# Mutating a nanobody against a bacterial DUF370 protein

The starting design is a 119-residue nanobody modelled against a bacterial DUF370 domain-containing protein. Its CDR2 lies across a patch of target strands, helix and loops, with CDR1 and CDR3 alongside.

Target sequence: MYLHLGQDTVVKLEDIVGIFDIENATISKHTKNYLAEAQRKGRVVNVSSEIPKSFCVCIQNGEVTVYVSQISSVTLKRRSGYIESIANI

Starting design: EVQLVESGGGLVQAGGSLRLFCAASGFTVSDHSMAWLRQAPGKRREWVALIFRVVLTSYAKSVKDRFTISRDNAKNTVSLQMNSLKPEDTAIYFCAKFSSDAGGLIDSWGQGTQVTVSS

Co-folded model of the target and the binder:
Amino acid sequence: MYLHLGQDTVVKLEDIVGIFDIENATISKHTKNYLAEAQRKGRVVNVSSEIPKSFCVCIQNGEVTVYVSQISSVTLKRRSGYIESIANI
Amino acid sequence: EVQLVESGGGLVQAGGSLRLFCAASGFTVSDHSMAWLRQAPGKRREWVALIFRVVLTSYAKSVKDRFTISRDNAKNTVSLQMNSLKPEDTAIYFCAKFSSDAGGLIDSWGQGTQVTVSS
């Protein structure tokens, strides 16, 4: 299934490594390495012209792409099913 | 007190280059995501370049491959190298600081520096 990152940009949920707030400072070393690789290869994609609020790290066919989105990380996580199960008990 | 002071703007011919500087005080630039914004006459303020707290950089489509944002931690400054300037790059350029809080909020910016690109 797909997650809409804004505008015409959608990604497969299975390709998502992580969804992060723009000010996130606590990411794994593996995620930092993915960011550096995407940066070096020019695979950082701006979804819209609005001020960014989040970034989404994806791996597709072994290639890392970072999507920069105006949609908050909280909203993207909710839409992706990151939201924990319905609070029951 | 947080302060951001932009400099380096001016008049330049199309195809030319300028380098903008943002001197920060009251905080450490490497502890925050930082951005350059711009506002042309009669237009909304738009995002231009961003350097993430985790050292990722990102650019608006209109300036990608022409502008480069960088950070000098020793001088506590952020800069914007602008190459291949076009008349549509004419605007007041602002340096902006993101809040430490989640949600992608800009909580500070300077007075701006004017960039004028003539054809």

Binder Leu50, Phe52 and Phe98 gather around target Ile22, while Val54 and Leu56 cover nearby hydrophobic surface. Binder Ser33 hydrogen-bonds to target Ile22 and Glu23, Thr57 to target Gln39, and Ser58 and Tyr59 to target Asn46.

Numbering is sequential along each chain rather than by an antibody scheme, and residues are the binder's unless marked as the target's. All structures and outcomes come from comparing computed predictions, not from measurements. Each design is built on the parent, the best design so far.

## 1. Ser100 to Gly and Leu105 to Glu

Do Ser100 to Gly and Leu105 to Glu, both in CDR3, reduce affinity? No, they are predicted to raise it.

Ser100 only grazes target Glu23, whereas Gly100 hydrogen-bonds to it through the backbone, perhaps because glycine bends more freely. Arg53 also gains a bond to that residue's backbone. Position 105 makes no lasting contact either way, but the two effects cannot be separated. This design becomes the parent.

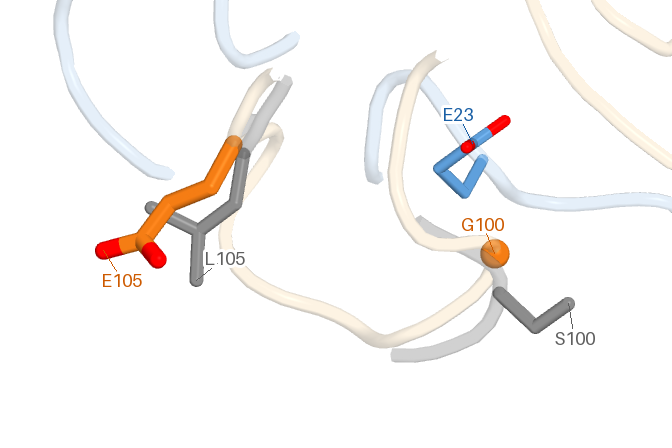
Ser100 to Gly and Leu105 to Glu, with old side chains gray, new ones orange and target Glu23 blue. In every panel, a dashed line is a polar contact in that particular model; the discussion ignores those that don't recur across predictions.

## 2. Val54 to Trp and Ser99 to His

True or false: Val54 to Trp in CDR2 with Ser99 to His in CDR3 weakens binding? True, predicted binding is much weaker.

Trp54 keeps valine's contacts with target Ile27, Leu35 and Phe55 but trades target Ala25 for Asn24. His99 stays peripheral, while neighbouring Gly100 loses its hydrogen bond. Either larger side chain may be straining its loop.

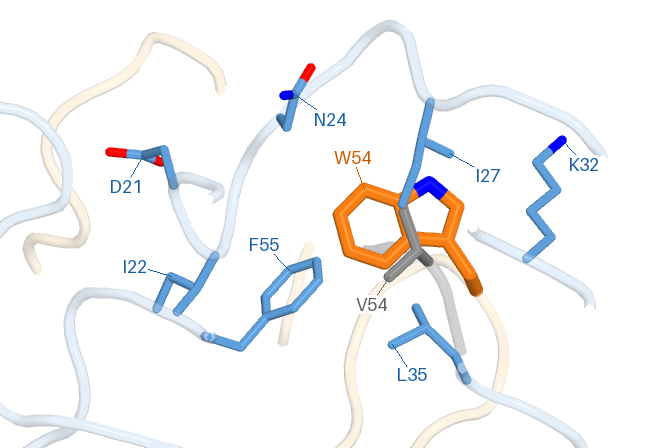
Val54 to Trp among target residues including Asn24, Ile27, Leu35 and Phe55.

## 3. Val54 to Ile and Tyr59 to Asp

How would a binder carrying Val54 to Ile and Tyr59 to Asp in CDR2 fare? Likely worse than the parent.

Ile54 touches the same residues as valine. Asp59 loses tyrosine's backbone hydrogen bond to target Asn46, and Leu56 leaves target Val44. This casts suspicion on Asp59 without isolating it.

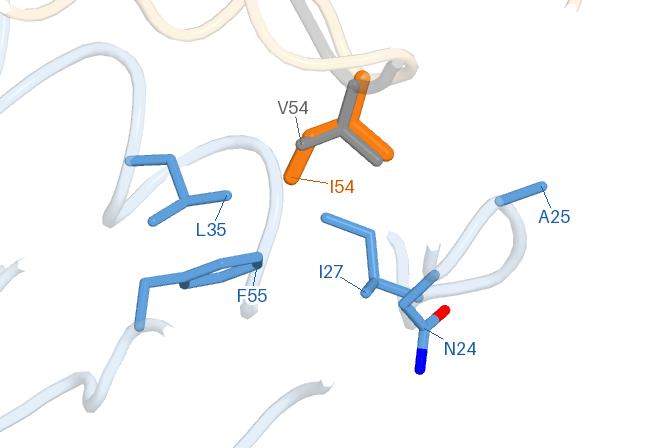
Val54 to Ile with target Asn24, Ala25, Ile27, Leu35 and Phe55.

## 4. Asp101 to Leu

Is Asp101 to Leu harmful or helpful? Neither, according to the prediction.

Both side chains at this CDR3 position merely skim target Asp21 and Glu23, probably too loosely for the lost negative charge to matter. The parent stays.

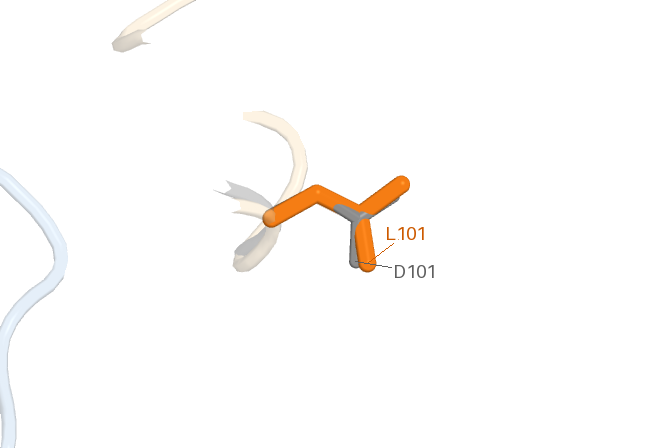
Asp101 to Leu, with no target residue near enough to draw.

## 5. Leu56 to Asn and Ala102 to Lys

Do Leu56 to Asn and Ala102 to Lys tend to improve or spoil binding? They are predicted to spoil it badly.

In the parent, Leu56 in CDR2 rests on target Val44, and Ala102 in CDR3 brushes target Asp21. The mutant cannot be placed reliably, so its contacts are unknown. Losing a hydrophobic side chain at 56 is one plausible cause.

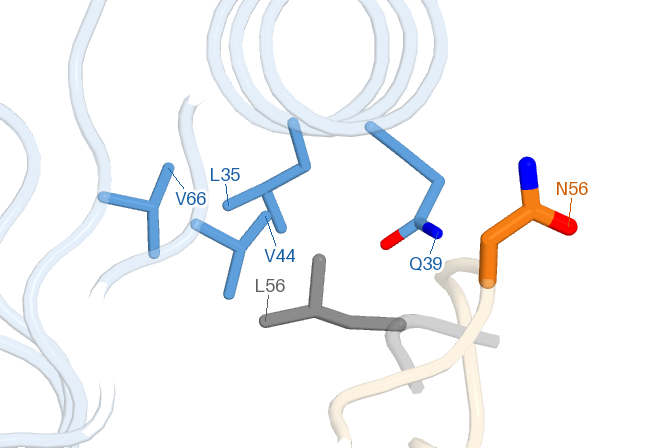
Leu56 to Asn with target Leu35, Gln39, Val44 and Val66.

## 6. Ser58 to Phe

Does Ser58 to Phe in CDR2 reduce affinity? Yes, predicted affinity falls.

The parent's serine sits against target Val68. The ring instead lies on target Asn46, Ser49, Glu50 and Pro52. Leu56 gains packing, but Leu50, Phe52 and Val54 each lose some, suggesting that this ring settles at its neighbours' expense.

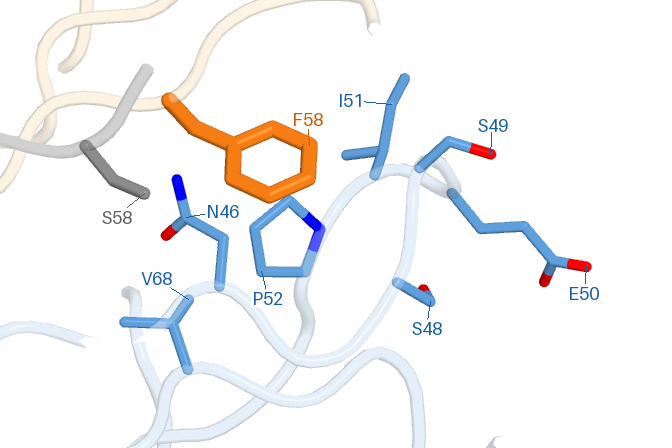
Ser58 to Phe with target residues including Asn46, Ser49, Glu50, Pro52 and Val68.

## 7. Val55 to Gly

True or false: Val55 to Gly makes a weaker binder? False, it is predicted to make a stronger one.

This CDR2 position hardly reaches target Gln39 in either form, and Arg53 and Tyr59 lose hydrogen bonds, so the contacts do not explain the gain. Glycine may relax the loop's turn. This design becomes the parent.

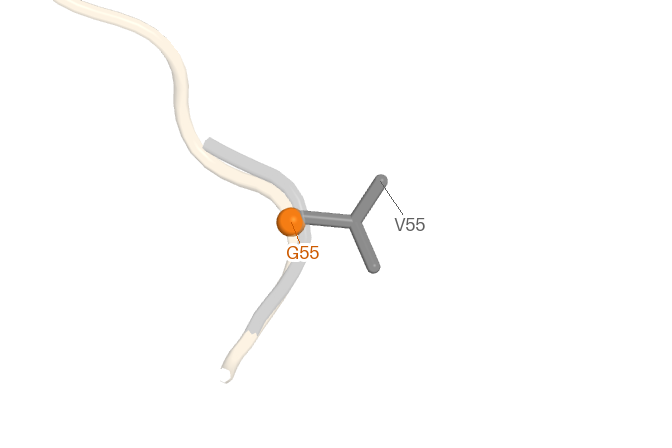
Val55 to Gly, with no target residue within drawing range.

## 8. Ala102 to Gly

Were the binder to carry Ala102 to Gly, how would it fare? Likely on par with the parent.

Alanine's glancing contact with target Asp21 gives way to a backbone hydrogen bond to target Glu23, while Leu56 trades target Phe55 for Gln39. These changes may offset each other, and the mutation is not kept.

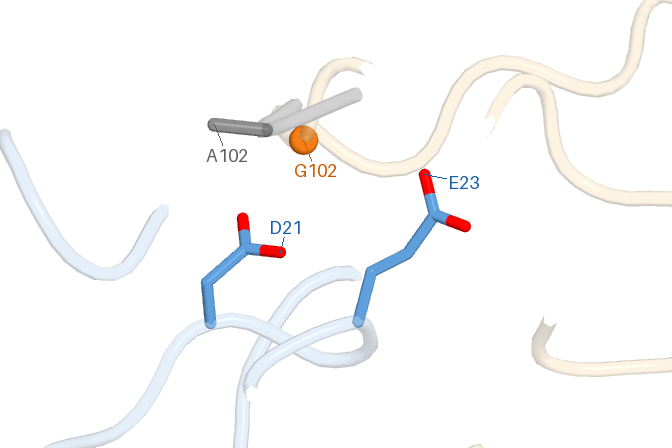
Ala102 to Gly beside target Asp21 and Glu23.

## 9. Leu56 to Glu and Thr57 to Leu

Is pairing Leu56 to Glu with Thr57 to Leu harmful or helpful? Very harmful, the prediction suggests.

Glu56 gives up leucine's packing against target Val44 and Phe55, a greasy surface ill suited to a charge. Leu57 touches target Gln39 but lacks threonine's backbone and side-chain hydrogen bonds to it. Either loss could account for the drop.

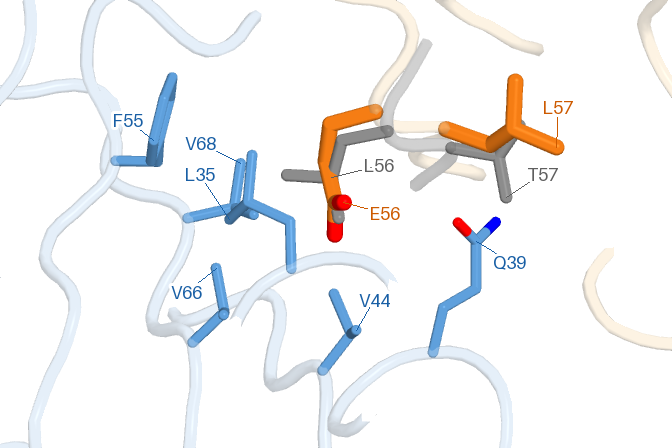
Leu56 to Glu and Thr57 to Leu with target residues including Gln39, Val44 and Phe55.

## 10. Phe52 to Tyr

Does Phe52 to Tyr in CDR2 improve or spoil binding? It is expected to spoil it severely.

Phenylalanine nestles against target Ile22, Phe55 and Val68. Tyrosine keeps only the first of these and adds target Pro52, while Leu56 and Ser58 lose packing too. The hydrophobic patch probably cannot accommodate the added hydroxyl.

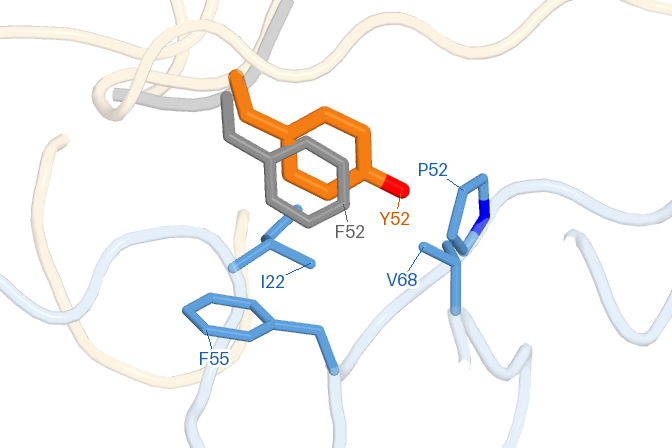
Phe52 to Tyr with target Ile22, Pro52, Phe55 and Val68.

## 11. Ser58 to Arg

Does Ser58 to Arg lower affinity? Yes, it is predicted to.

Arginine keeps serine's contact with target Val68 and adds hydrogen bonds to target Asn46 and the backbone of target Val44. However, Val54 and Leu56 both lose target Phe55, and Val54 also loses target Ala25. The new bonds apparently do not repay the lost packing.

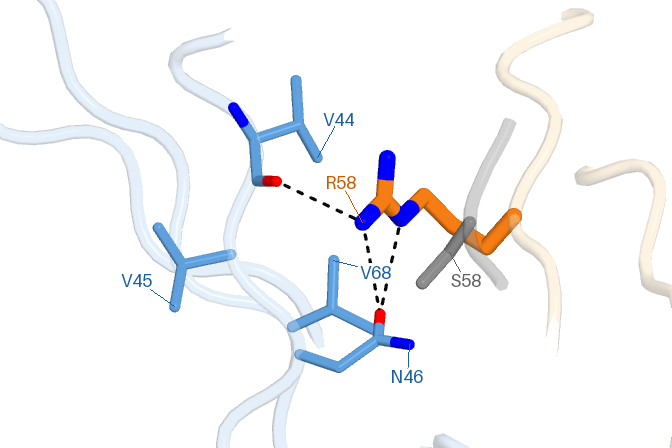
Ser58 to Arg with target Val44, Val45, Asn46 and Val68.

## 12. Ser33 to Arg and Leu56 to Ile

True or false: Ser33 to Arg in CDR1 with Leu56 to Ile weakens binding? True, modelled binding is far weaker.

Arg33 forms a salt bridge with target Glu23 but forfeits serine's hydrogen bonds to target Ile22 and Glu23. Ile56 leaves target Val44 and picks up target Ile22, Leu35 and Val68. The whole binder shifts, possibly to make room for arginine, though either mutation could be responsible.

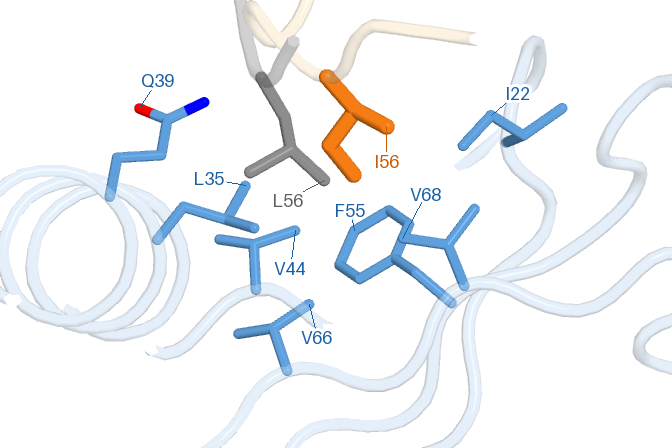
Leu56 to Ile with target residues including Ile22, Leu35, Val44, Phe55 and Val68.

## 13. Ser58 to Tyr

How would the binder fare with Ser58 to Tyr? Likely far better than the parent.

Tyrosine retains target Val68, packs against target Asn46 and Pro52, and hydrogen-bonds to that asparagine. Phe52, Arg53 and Leu56 gain contacts, while framework Trp47 and Leu50 in CDR2 lose some. Phenylalanine lacks the hydrogen bond and arginine the ring, so the combination seems to matter. This design becomes the parent.

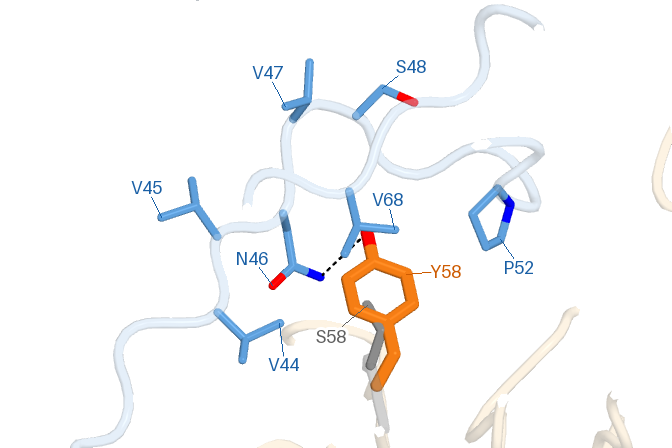
Ser58 to Tyr with target residues including Asn46, Pro52 and Val68.

## 14. Tyr59 to Asn

Is Tyr59 to Asn harmful or helpful? Strongly harmful, by prediction.

The backbone hydrogen bond from position 59 to target Asn46, present again in this parent, disappears. So does framework Lys64's bond to the same residue. Aspartate here also loses the backbone bond, suggesting that the ring holds this stretch in position.

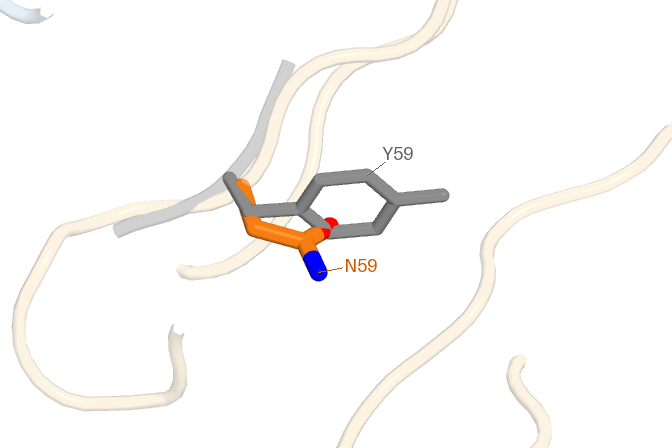
Tyr59 to Asn, with no target residue close enough to show.

## 15. His32 to Arg and Gly100 to Lys

Do His32 to Arg in CDR1 and Gly100 to Lys improve or spoil binding? They are predicted to spoil it greatly.

In the parent, His32 grazes target Glu23 and the Gly100 backbone bonds to it. Positive charges might seem to suit a glutamate, but no dependable bound arrangement emerges. Added bulk or lost flexibility could be the cause.

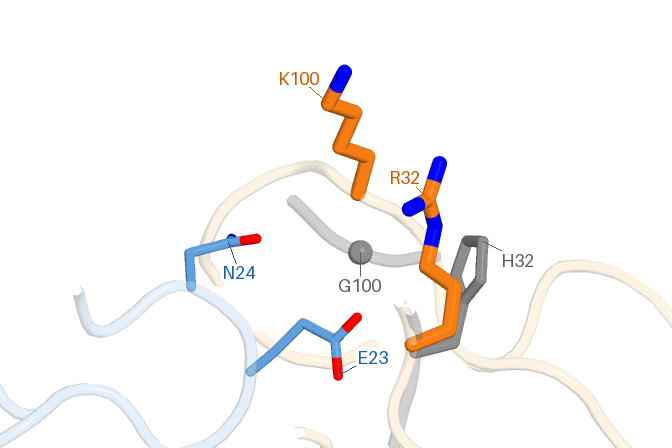
His32 to Arg and Gly100 to Lys near target Glu23 and Asn24.

## 16. Ser99 to Gly

Does Ser99 to Gly reduce affinity? Yes, predicted affinity drops sharply.

Neither residue does more than brush target Glu23, so direct contacts explain little. Arg53 and Lys64 lose hydrogen bonds elsewhere, hinting that serine supports the binder's shape. The parent stays.

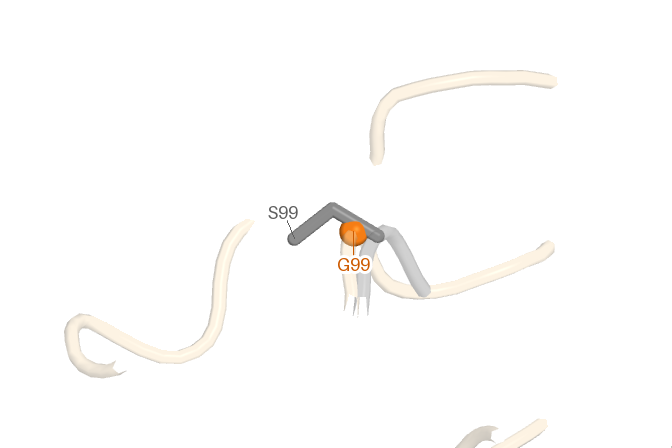
Ser99 to Gly, with no target residue near enough to appear.

## What this target wants

Design 13 is the best overall and is predicted to bind far better than the start. It carries Val55 to Gly, Ser58 to Tyr, Ser100 to Gly and Leu105 to Glu.

Final design: EVQLVESGGGLVQAGGSLRLFCAASGFTVSDHSMAWLRQAPGKRREWVALIFRVGLTYYAKSVKDRFTISRDNAKNTVSLQMNSLKPEDTAIYFCAKFSGDAGGEIDSWGQGTQVTVSS

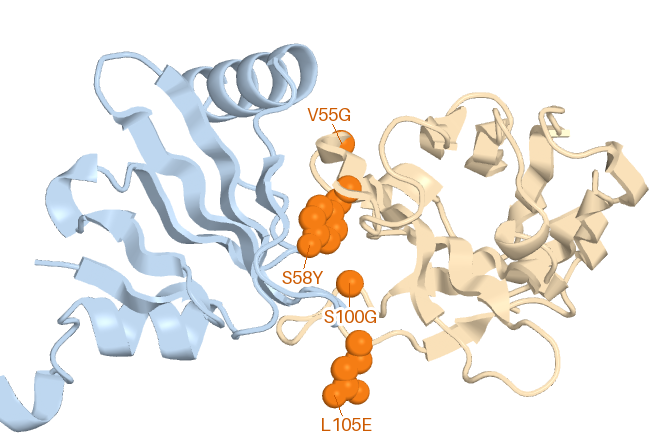
The final complex, with the target pale blue, the binder pale orange and side chains that differ from the start as orange spheres.

The predictions favor a closely fitted hydrophobic centre: Phe52 on target Ile22, Phe55 and Val68, Val54 on target Ile27 and Leu35, Leu56 alongside, and Phe98 on target Ile22 and Ile51. At 58 they favor tyrosine, which offers a ring to target Pro52 and a hydrogen bond to target Asn46.

Around this centre, they favor small residues at 33 and 100 that hydrogen-bond to target Glu23, and Thr57 for target Gln39. Gly55, Tyr59 and Ser99 are also preferred, perhaps for the backbone shapes they support.

They disfavor a hydroxyl on the ring at 52, and phenylalanine or arginine at 58. Paired mutations also argue, less conclusively, against extra bulk at 54, polar residues at 56, and long positive side chains crowding target Glu23.